The starting design is a 68-residue, three-helix minibinder that sits against a DUF6647 domain-containing protein from the Parcubacteria group, mainly through its second helix.

Target sequence: MTDLLILLMSWIISSISYPPPLASELPEVQFKTHVELRILICGNDIQCEKRDFGGAYDYKNNVIYLRDNWDIKRKEHHGVLVHELVHFLQYKNNKKFSCRAEMEREAYSLEEIWYAKNGIQSPNDPMFIQFFLMPWPCDIWL

Starting sequence: MSKSGLSKEEVKKILRKKIKNYNKEELEKVEDILIYRIDLSEDVLSKEEIKEAKKDPRAFFKEEIEKK

Computed backbone of the complex, before any changes:
């Protein structure tokens, strides 16, 4: 696990403009069931519970949570770590965003670039990626 | 553009054009995507504004109706 995090972080740093972290600063990785991960992210929000989550980043404890079906031998699963490591960098560097949707857009964009560069078909729904990565202003709902 | 690069109206126009021929299931997927983006707008919208926007995400697809 630690070697994979270092490898992925090296690629992330070469791809976007964040200061390289020390290896000692990288998150711990823990595994959660589908239900545990849903509770961690959504609490009691029923509309949030409709979403299928592959991972989460806990900035308070510096932990990446992965689903319990995550398999290090499957390269398409490594993209979830790319996504969560982008969140690690965002919080570590106190990067300013207009809203959380911009944070997620950065993480998904880099995850999708990682799949493309590695010749991997993205496991994310193409319709989700198409609409979510649009450069929407944060105030579009007002 | 130092921001998103698209105005609210430009995004709405692009979205309406893309979904014009979607079936019911496809529209429901787009609705779920909109709900997710609304949930991620806590820094811009109040809790009440989020709750209101999530009641009818399809209102976002509707063309502006003249109030004459």
């Amino acid at each position: 696990m630690t070697d994979l995090l270092i490898l992925l972080m090296s690629w992330i740093i070469s791809s976007i403009s964040y200061p390289p972290p020390l290896a000692s600063e990288l998150p711990e990785v823990q595994f959660k069931t589908h239900v545990e991960l849903r509770i961690l992210i959504c609490g009691n929000d029923i509309q949030c519970e409709k979403r299928d989550f592959g991972g989460a980043y806990d900035y308070k404890n510096n932990v990446i949570y992965l689903r319990d079906n995550w398999d290090i031998k499957r390269k398409e699963h490594h993209g979830v770590l790319v996504h969560e490591l982008v969140h690690f960098l965002q919080y570590k560097n106190n990067k300013k965003f207009s809203c959380r949707a911009e944070m997620e857009r950065e993480a998904y964009s880099l995850e999708e670039i990682w799949y493309a560069k590695n010749g991997i078909q993205s496991p994310n729904d193409p319709m989700f990626i198409q609409f979510f990565l649009m450069p929407w202003p944060c105030d579009i709902w007002l | 553009m130092s921001k998103s690069g698209l105005s609210k109206e430009e995004v709405k126009k692009i979205l309406r054009k893309k979904i014009k021929n979607y079936n019911k299931e496809e529209l429901e997927k787009v609705e779920d995507i909109l709900i997710y983006r609304i949930d991620l707008s806590e820094d811009v919208l109040s809790k009440e504004e989020i709750k209101e926007a999530k009641k009818d995400p399809r209102a976002f697809f509707k063309e502006e109706i003249e109030k004459k």

Binder helix 1 lays Val11, Leu15 and Ile19 over a hydrophobic patch around target Phe131 and Trp136. Helix 2 sets Ile33, Tyr36 and Leu40 along target Phe128 and Phe132, with salt bridges nearby, while Phe60 of helix 3 reaches target Trp141. All structures and outcomes here are computed, and none has been confirmed by experiment.

## Variant 1

What do the binder mutations Ile19Thr and Asp32Phe do together?

Prediction: Computed binding goes down sharply, and the starting design stays. Binder Ile19 had rested on target Phe131, and binder Asp32 had paired with target Lys50. Losing both a hydrophobic contact and a salt bridge may be the cause, but the variant cannot be placed reliably, so its contacts are unknown.

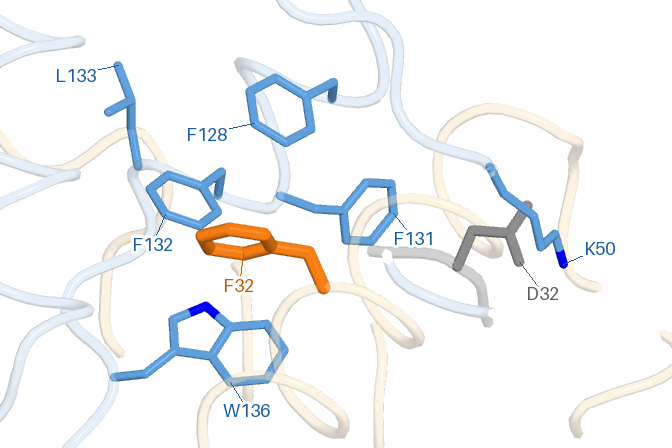
Asp32Phe overlaid on the earlier pose, with the old side chain gray, the new one orange, and target residues including Lys50 and Phe128 blue. Throughout, dashed lines are the polar contacts of just the one model drawn; the description keeps to bonds found in a majority of the models.

## Variant 2

How does the design fare with Tyr22Met, Leu34Phe and Asp56Glu?

Prediction: The set is predicted to be strongly advantageous and gives the best design so far. Binder Met22 keeps target Phe131 but leaves Met127. Binder Phe34 meets target Trp136 and Trp141 as leucine did, and binder Glu56 reaches Trp141 where aspartate had no lasting contact. Binder Lys12 and Leu15 also gain that tryptophan. Enclosing it more fully may help, though no single mutation can take the credit.

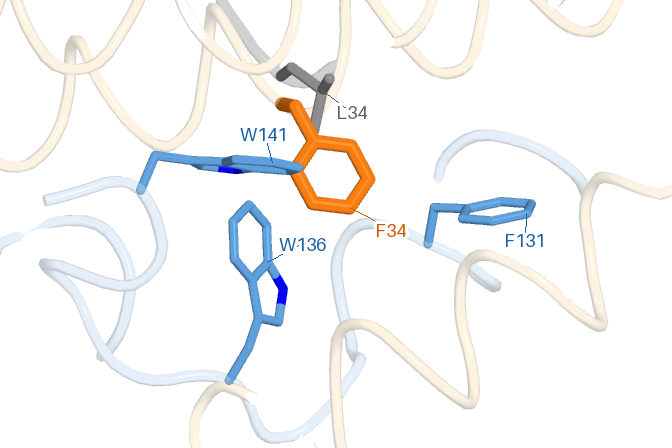
Leu34Phe with target Phe131, Trp136 and Trp141.

## Variant 3

What follows from adding Arg37Gln and Pro57Leu?

Prediction: Computed binding goes up, and both are carried forward. Binder Arg37 had hydrogen-bonded to the backbone of target Phe132 and Met134, but lay near the like charge of target Arg105. Neutral Gln37 instead hydrogen-bonds to that arginine and to the backbone of target Pro137. Binder Leu57 touches target Trp141, as proline did. Relief of repulsion is a plausible reason, although the leucine may contribute.

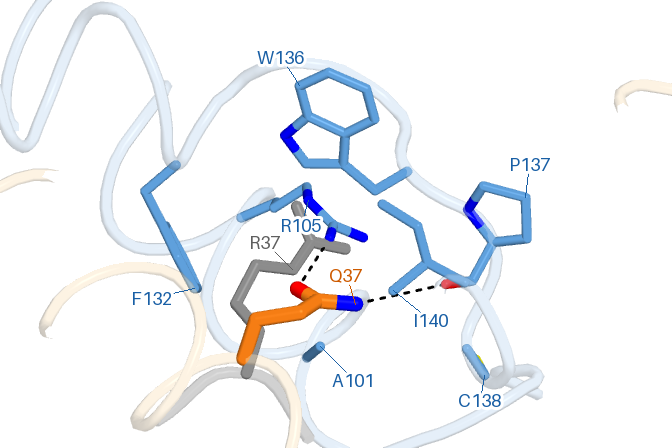
Arg37Gln among target residues including Arg105, Phe132 and Pro137.

## Variant 4

What happens with Phe34Leu, Ile35Pro and Gln37Lys?

Prediction: The trio is predicted to be severely damaging and is discarded. No dependable bound arrangement emerges. Binder Ile35 had no lasting target contact, but proline there could distort helix 2. Lysine could also restore the repulsion with target Arg105, while leucine offers target Trp136 and Trp141 a smaller surface.

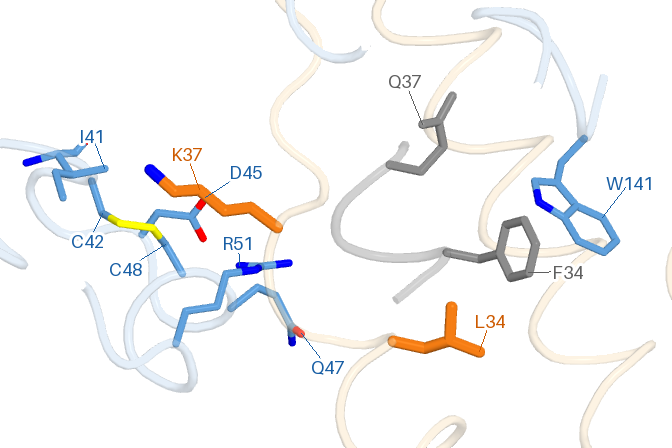
Gln37Lys and Phe34Leu overlaid on the earlier pose, with target residues including Gln47, Arg51 and Trp141.

## Variant 5

What does Met22Leu do alone?

Prediction: It is predicted to be advantageous, making this the best design so far. Both side chains lie against target Phe131 from a binder loop, so the contacts do not explain the gain. Perhaps the less flexible leucine settles more readily on the ring.

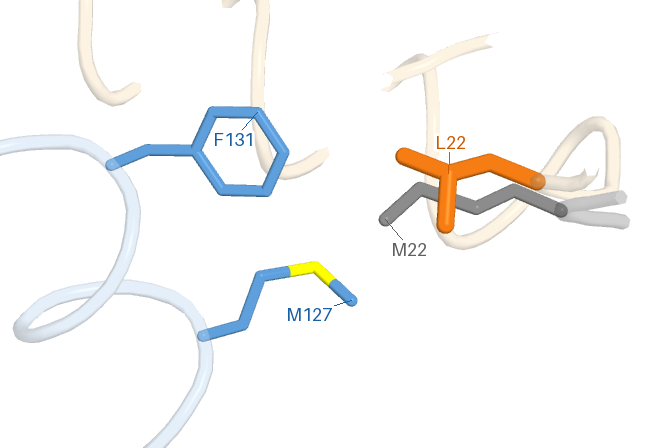
Met22Leu beside target Met127 and Phe131.

## Variant 6

How do Leu15Gln and Phe60Y­r combine?

Prediction: Computed binding goes down steeply, and neither is kept. Binder Leu15 had spanned target Phe131, Trp136 and Trp141; glutamine retains only Trp136 and picks up Met134. Binder residue 60 shifts from target Trp141 to Leu142. A polar amide probably suits this aromatic patch poorly, though this pair alone cannot separate the two effects.

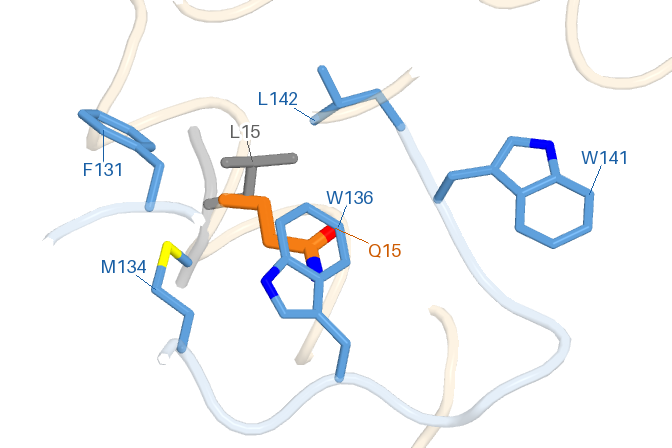
Leu15Gln with target Phe131, Met134, Trp136, Trp141 and Leu142.

## Variant 7

What is the effect of Asp32Glu, Leu40Val and Glu42Lys?

Prediction: They are predicted to be highly damaging and are dropped. Binder Leu40 had nestled against target Arg100, Ala101, Glu104 and Phe132, with backbone hydrogen bonds to the first two. Valine merely grazes Arg100 and Glu104. Charge reversal at binder position 42 breaks the salt bridge to target Arg100, and the lysine lies against target Ile41, Cys42 and Gly43. Binder residue 32 brushes target Arg51 either way. The loosened hold around Arg100 is the likely cost.

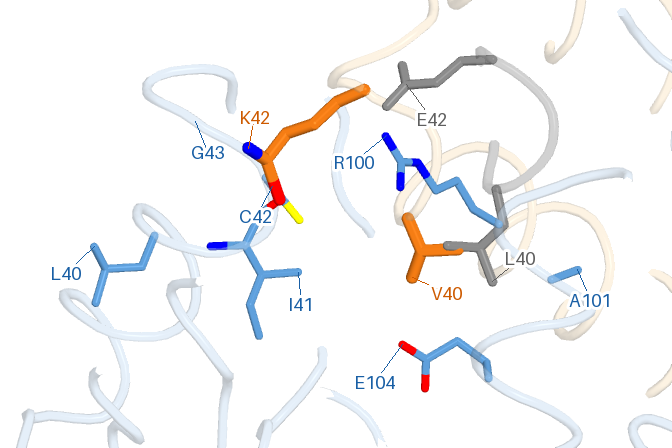
Leu40Val and Glu42Lys with target residues including Cys42, Arg100, Ala101 and Glu104.

## Variant 8

What does Lys29Tyr change?

Prediction: It is predicted to be tolerated, with no clear gain, so lysine stays. The salt bridge to target Asp125 gives way to ring packing against target Asp125, Met127 and Phe128, while binder Ile33 loses Met127. These changes may roughly cancel.

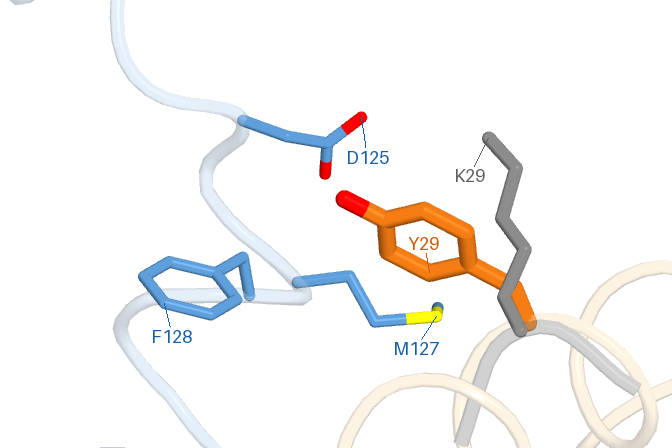
Lys29Tyr beside target Asp125, Met127 and Phe128.

## Variant 9

How does helix 3 respond to Ala53Trp?

Prediction: Computed binding goes down, and alanine is retained. It had fitted against target Trp141 and Leu142, whereas tryptophan meets Ile140 and Trp141. Binder Leu45 and Glu49 also lose Leu142, and binder Leu40 loses its backbone bond to target Ala101. The added bulk appears to displace neighbouring contacts.

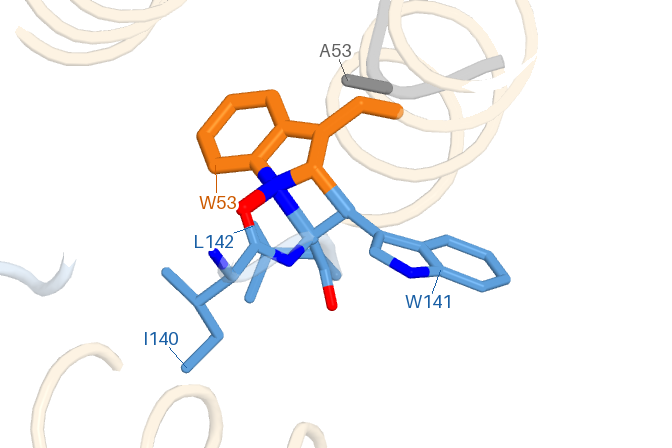
Ala53Trp with target Ile140, Trp141 and Leu142.

## Variant 10

What does Phe34Leu do by itself?

Prediction: Computed binding holds about level, and phenylalanine remains. Leucine keeps target Trp136 but gives up Trp141. The ring thus seems dispensable here, which points to the other mutations as the trouble in variant 4.

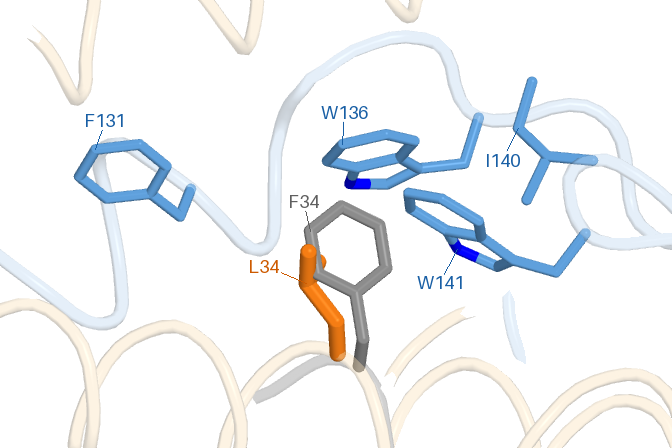
Phe34Leu with target Phe131, Trp136, Ile140 and Trp141.

## Variant 11

What comes of Tyr36Trp?

Prediction: The mutation is predicted to be damaging and is not adopted. Tryptophan keeps tyrosine's partners, target Arg51, Phe128 and Phe132, and adds target Tyr108. The contacts leave the decline unexplained, though the larger ring may fit less comfortably.

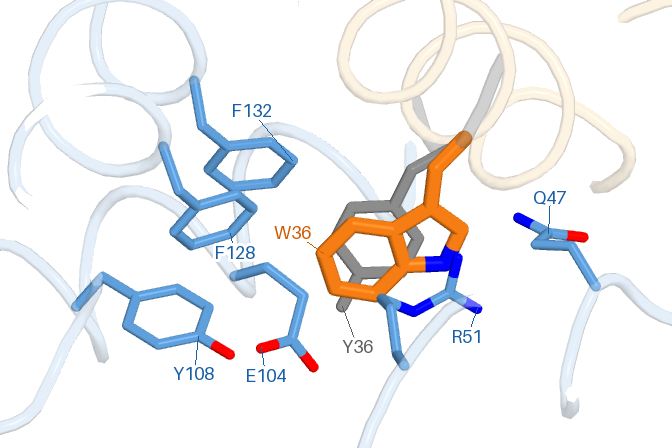
Tyr36Trp among target residues including Arg51, Tyr108, Phe128 and Phe132.

## Variant 12

Where do Asp32Glu, Glu42Asp and Leu57Phe lead?

Prediction: Computed binding goes down, so all three are set aside. Binder Asp42 still pairs with target Arg100, and binder Phe57 still meets target Trp141, while binder residue 32 loses its faint touch on target Arg51. Elsewhere, binder Leu15 leaves Trp141 and binder Gln37 loses its bond to target Pro137. Small rearrangements may add up, with no one mutation clearly responsible.

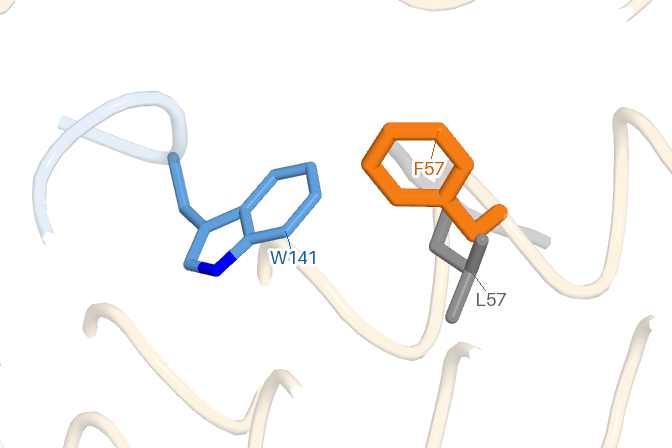
Leu57Phe beside target Trp141.

## Variant 13

How does Tyr36Asp compare with the best design so far?

Prediction: It is predicted to be damaging, and tyrosine stays. Aspartate forms a salt bridge with target Arg51 but abandons target Phe128 and Phe132. The charge pair apparently cannot replace the aromatic packing.

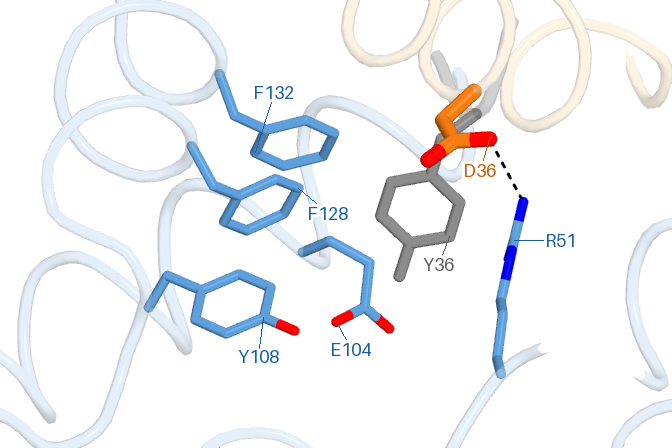
Tyr36Asp among target residues including Arg51, Phe128 and Phe132.

## Variant 14

What does Phe60Tyr do on its own?

Prediction: The change is predicted to be tolerated but brings no clear benefit, and is not kept. Either ring rests on target Trp141, and binder Lys8 gains a salt bridge to target Asp139. This suggests that Leu15Gln drove the loss in variant 6.

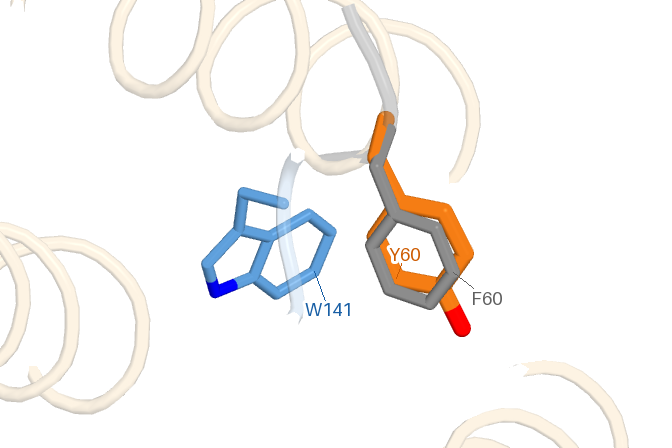
Phe60Tyr beside target Trp141.

## Variant 15

What results from Leu15Asn with Ser41Gly?

Prediction: Computed binding goes far down, and the pair is rejected. Like glutamine, binder Asn15 touches target Met134 and Trp136 but loses Phe131 and Trp141. Glycine removes the hydrogen bond from binder Ser41 to the backbone of target Cys138 and may loosen helix 2. Either change could matter.

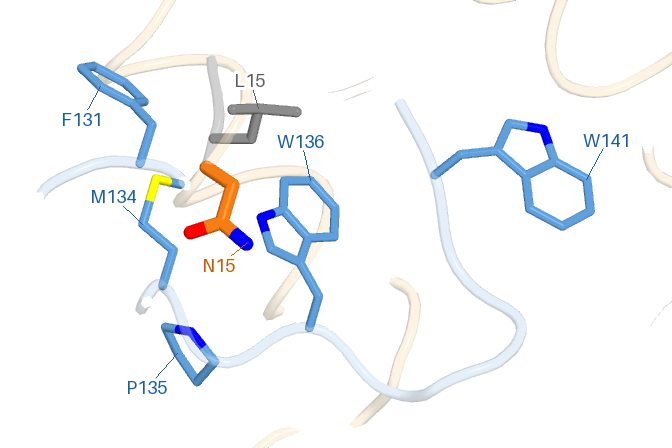
Leu15Asn with target Phe131, Met134, Pro135, Trp136 and Trp141.

## Variant 16

What do Glu52Lys and Phe61Tyr do?

Prediction: Together they are predicted to be very damaging, and neither is retained. Binder residue 52 still touches target Leu142, and binder residue 61 still touches target Trp141, so the contacts offer no explanation. The reversed charge or added hydroxyl might unsettle helix 3.

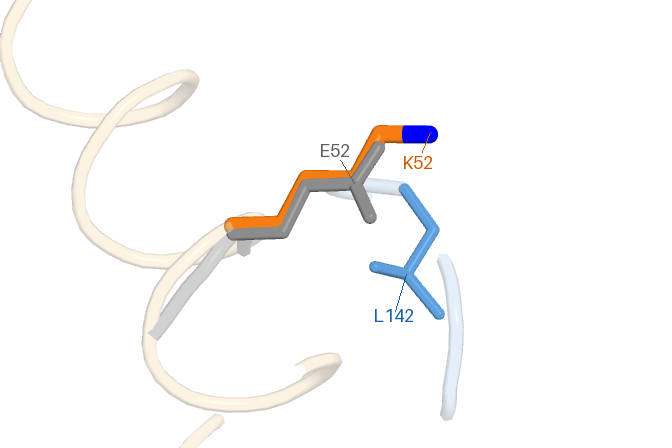
Glu52Lys beside target Leu142.

## What this target wants

The best design overall is variant 5, whose computed binding is far above that of the start. It carries Tyr22Leu, Leu34Phe, Arg37Gln, Asp56Glu and Pro57Leu.

Final sequence: MSKSGLSKEEVKKILRKKIKNLNKEELEKVEDIFIYQIDLSEDVLSKEEIKEAKKELRAFFKEEIEKK

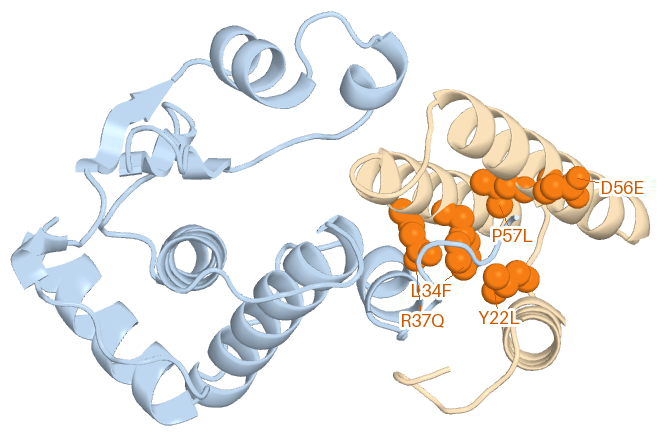
The final complex, with the target pale blue, the binder pale orange, and side chains that differ from the start as orange spheres.

The predictions favor hydrophobic cover for target Phe131, Trp136 and Trp141: leucine at binder positions 15 and 22, phenylalanine or leucine at 34, and phenylalanine or tyrosine at 60. Against target Phe128 and Phe132, they prefer binder Tyr36 to tryptophan or aspartate. On evidence from combined mutations, they also favor neutral Gln37 on the binder beside target Arg105, and binder Leu40 and Glu42 against target Arg100.

On the binder, they argue against bulk at 53 and, less directly, against polar residues at 15, proline within helix 2, positive charge at 37 or 42, and Lys52 paired with Tyr61.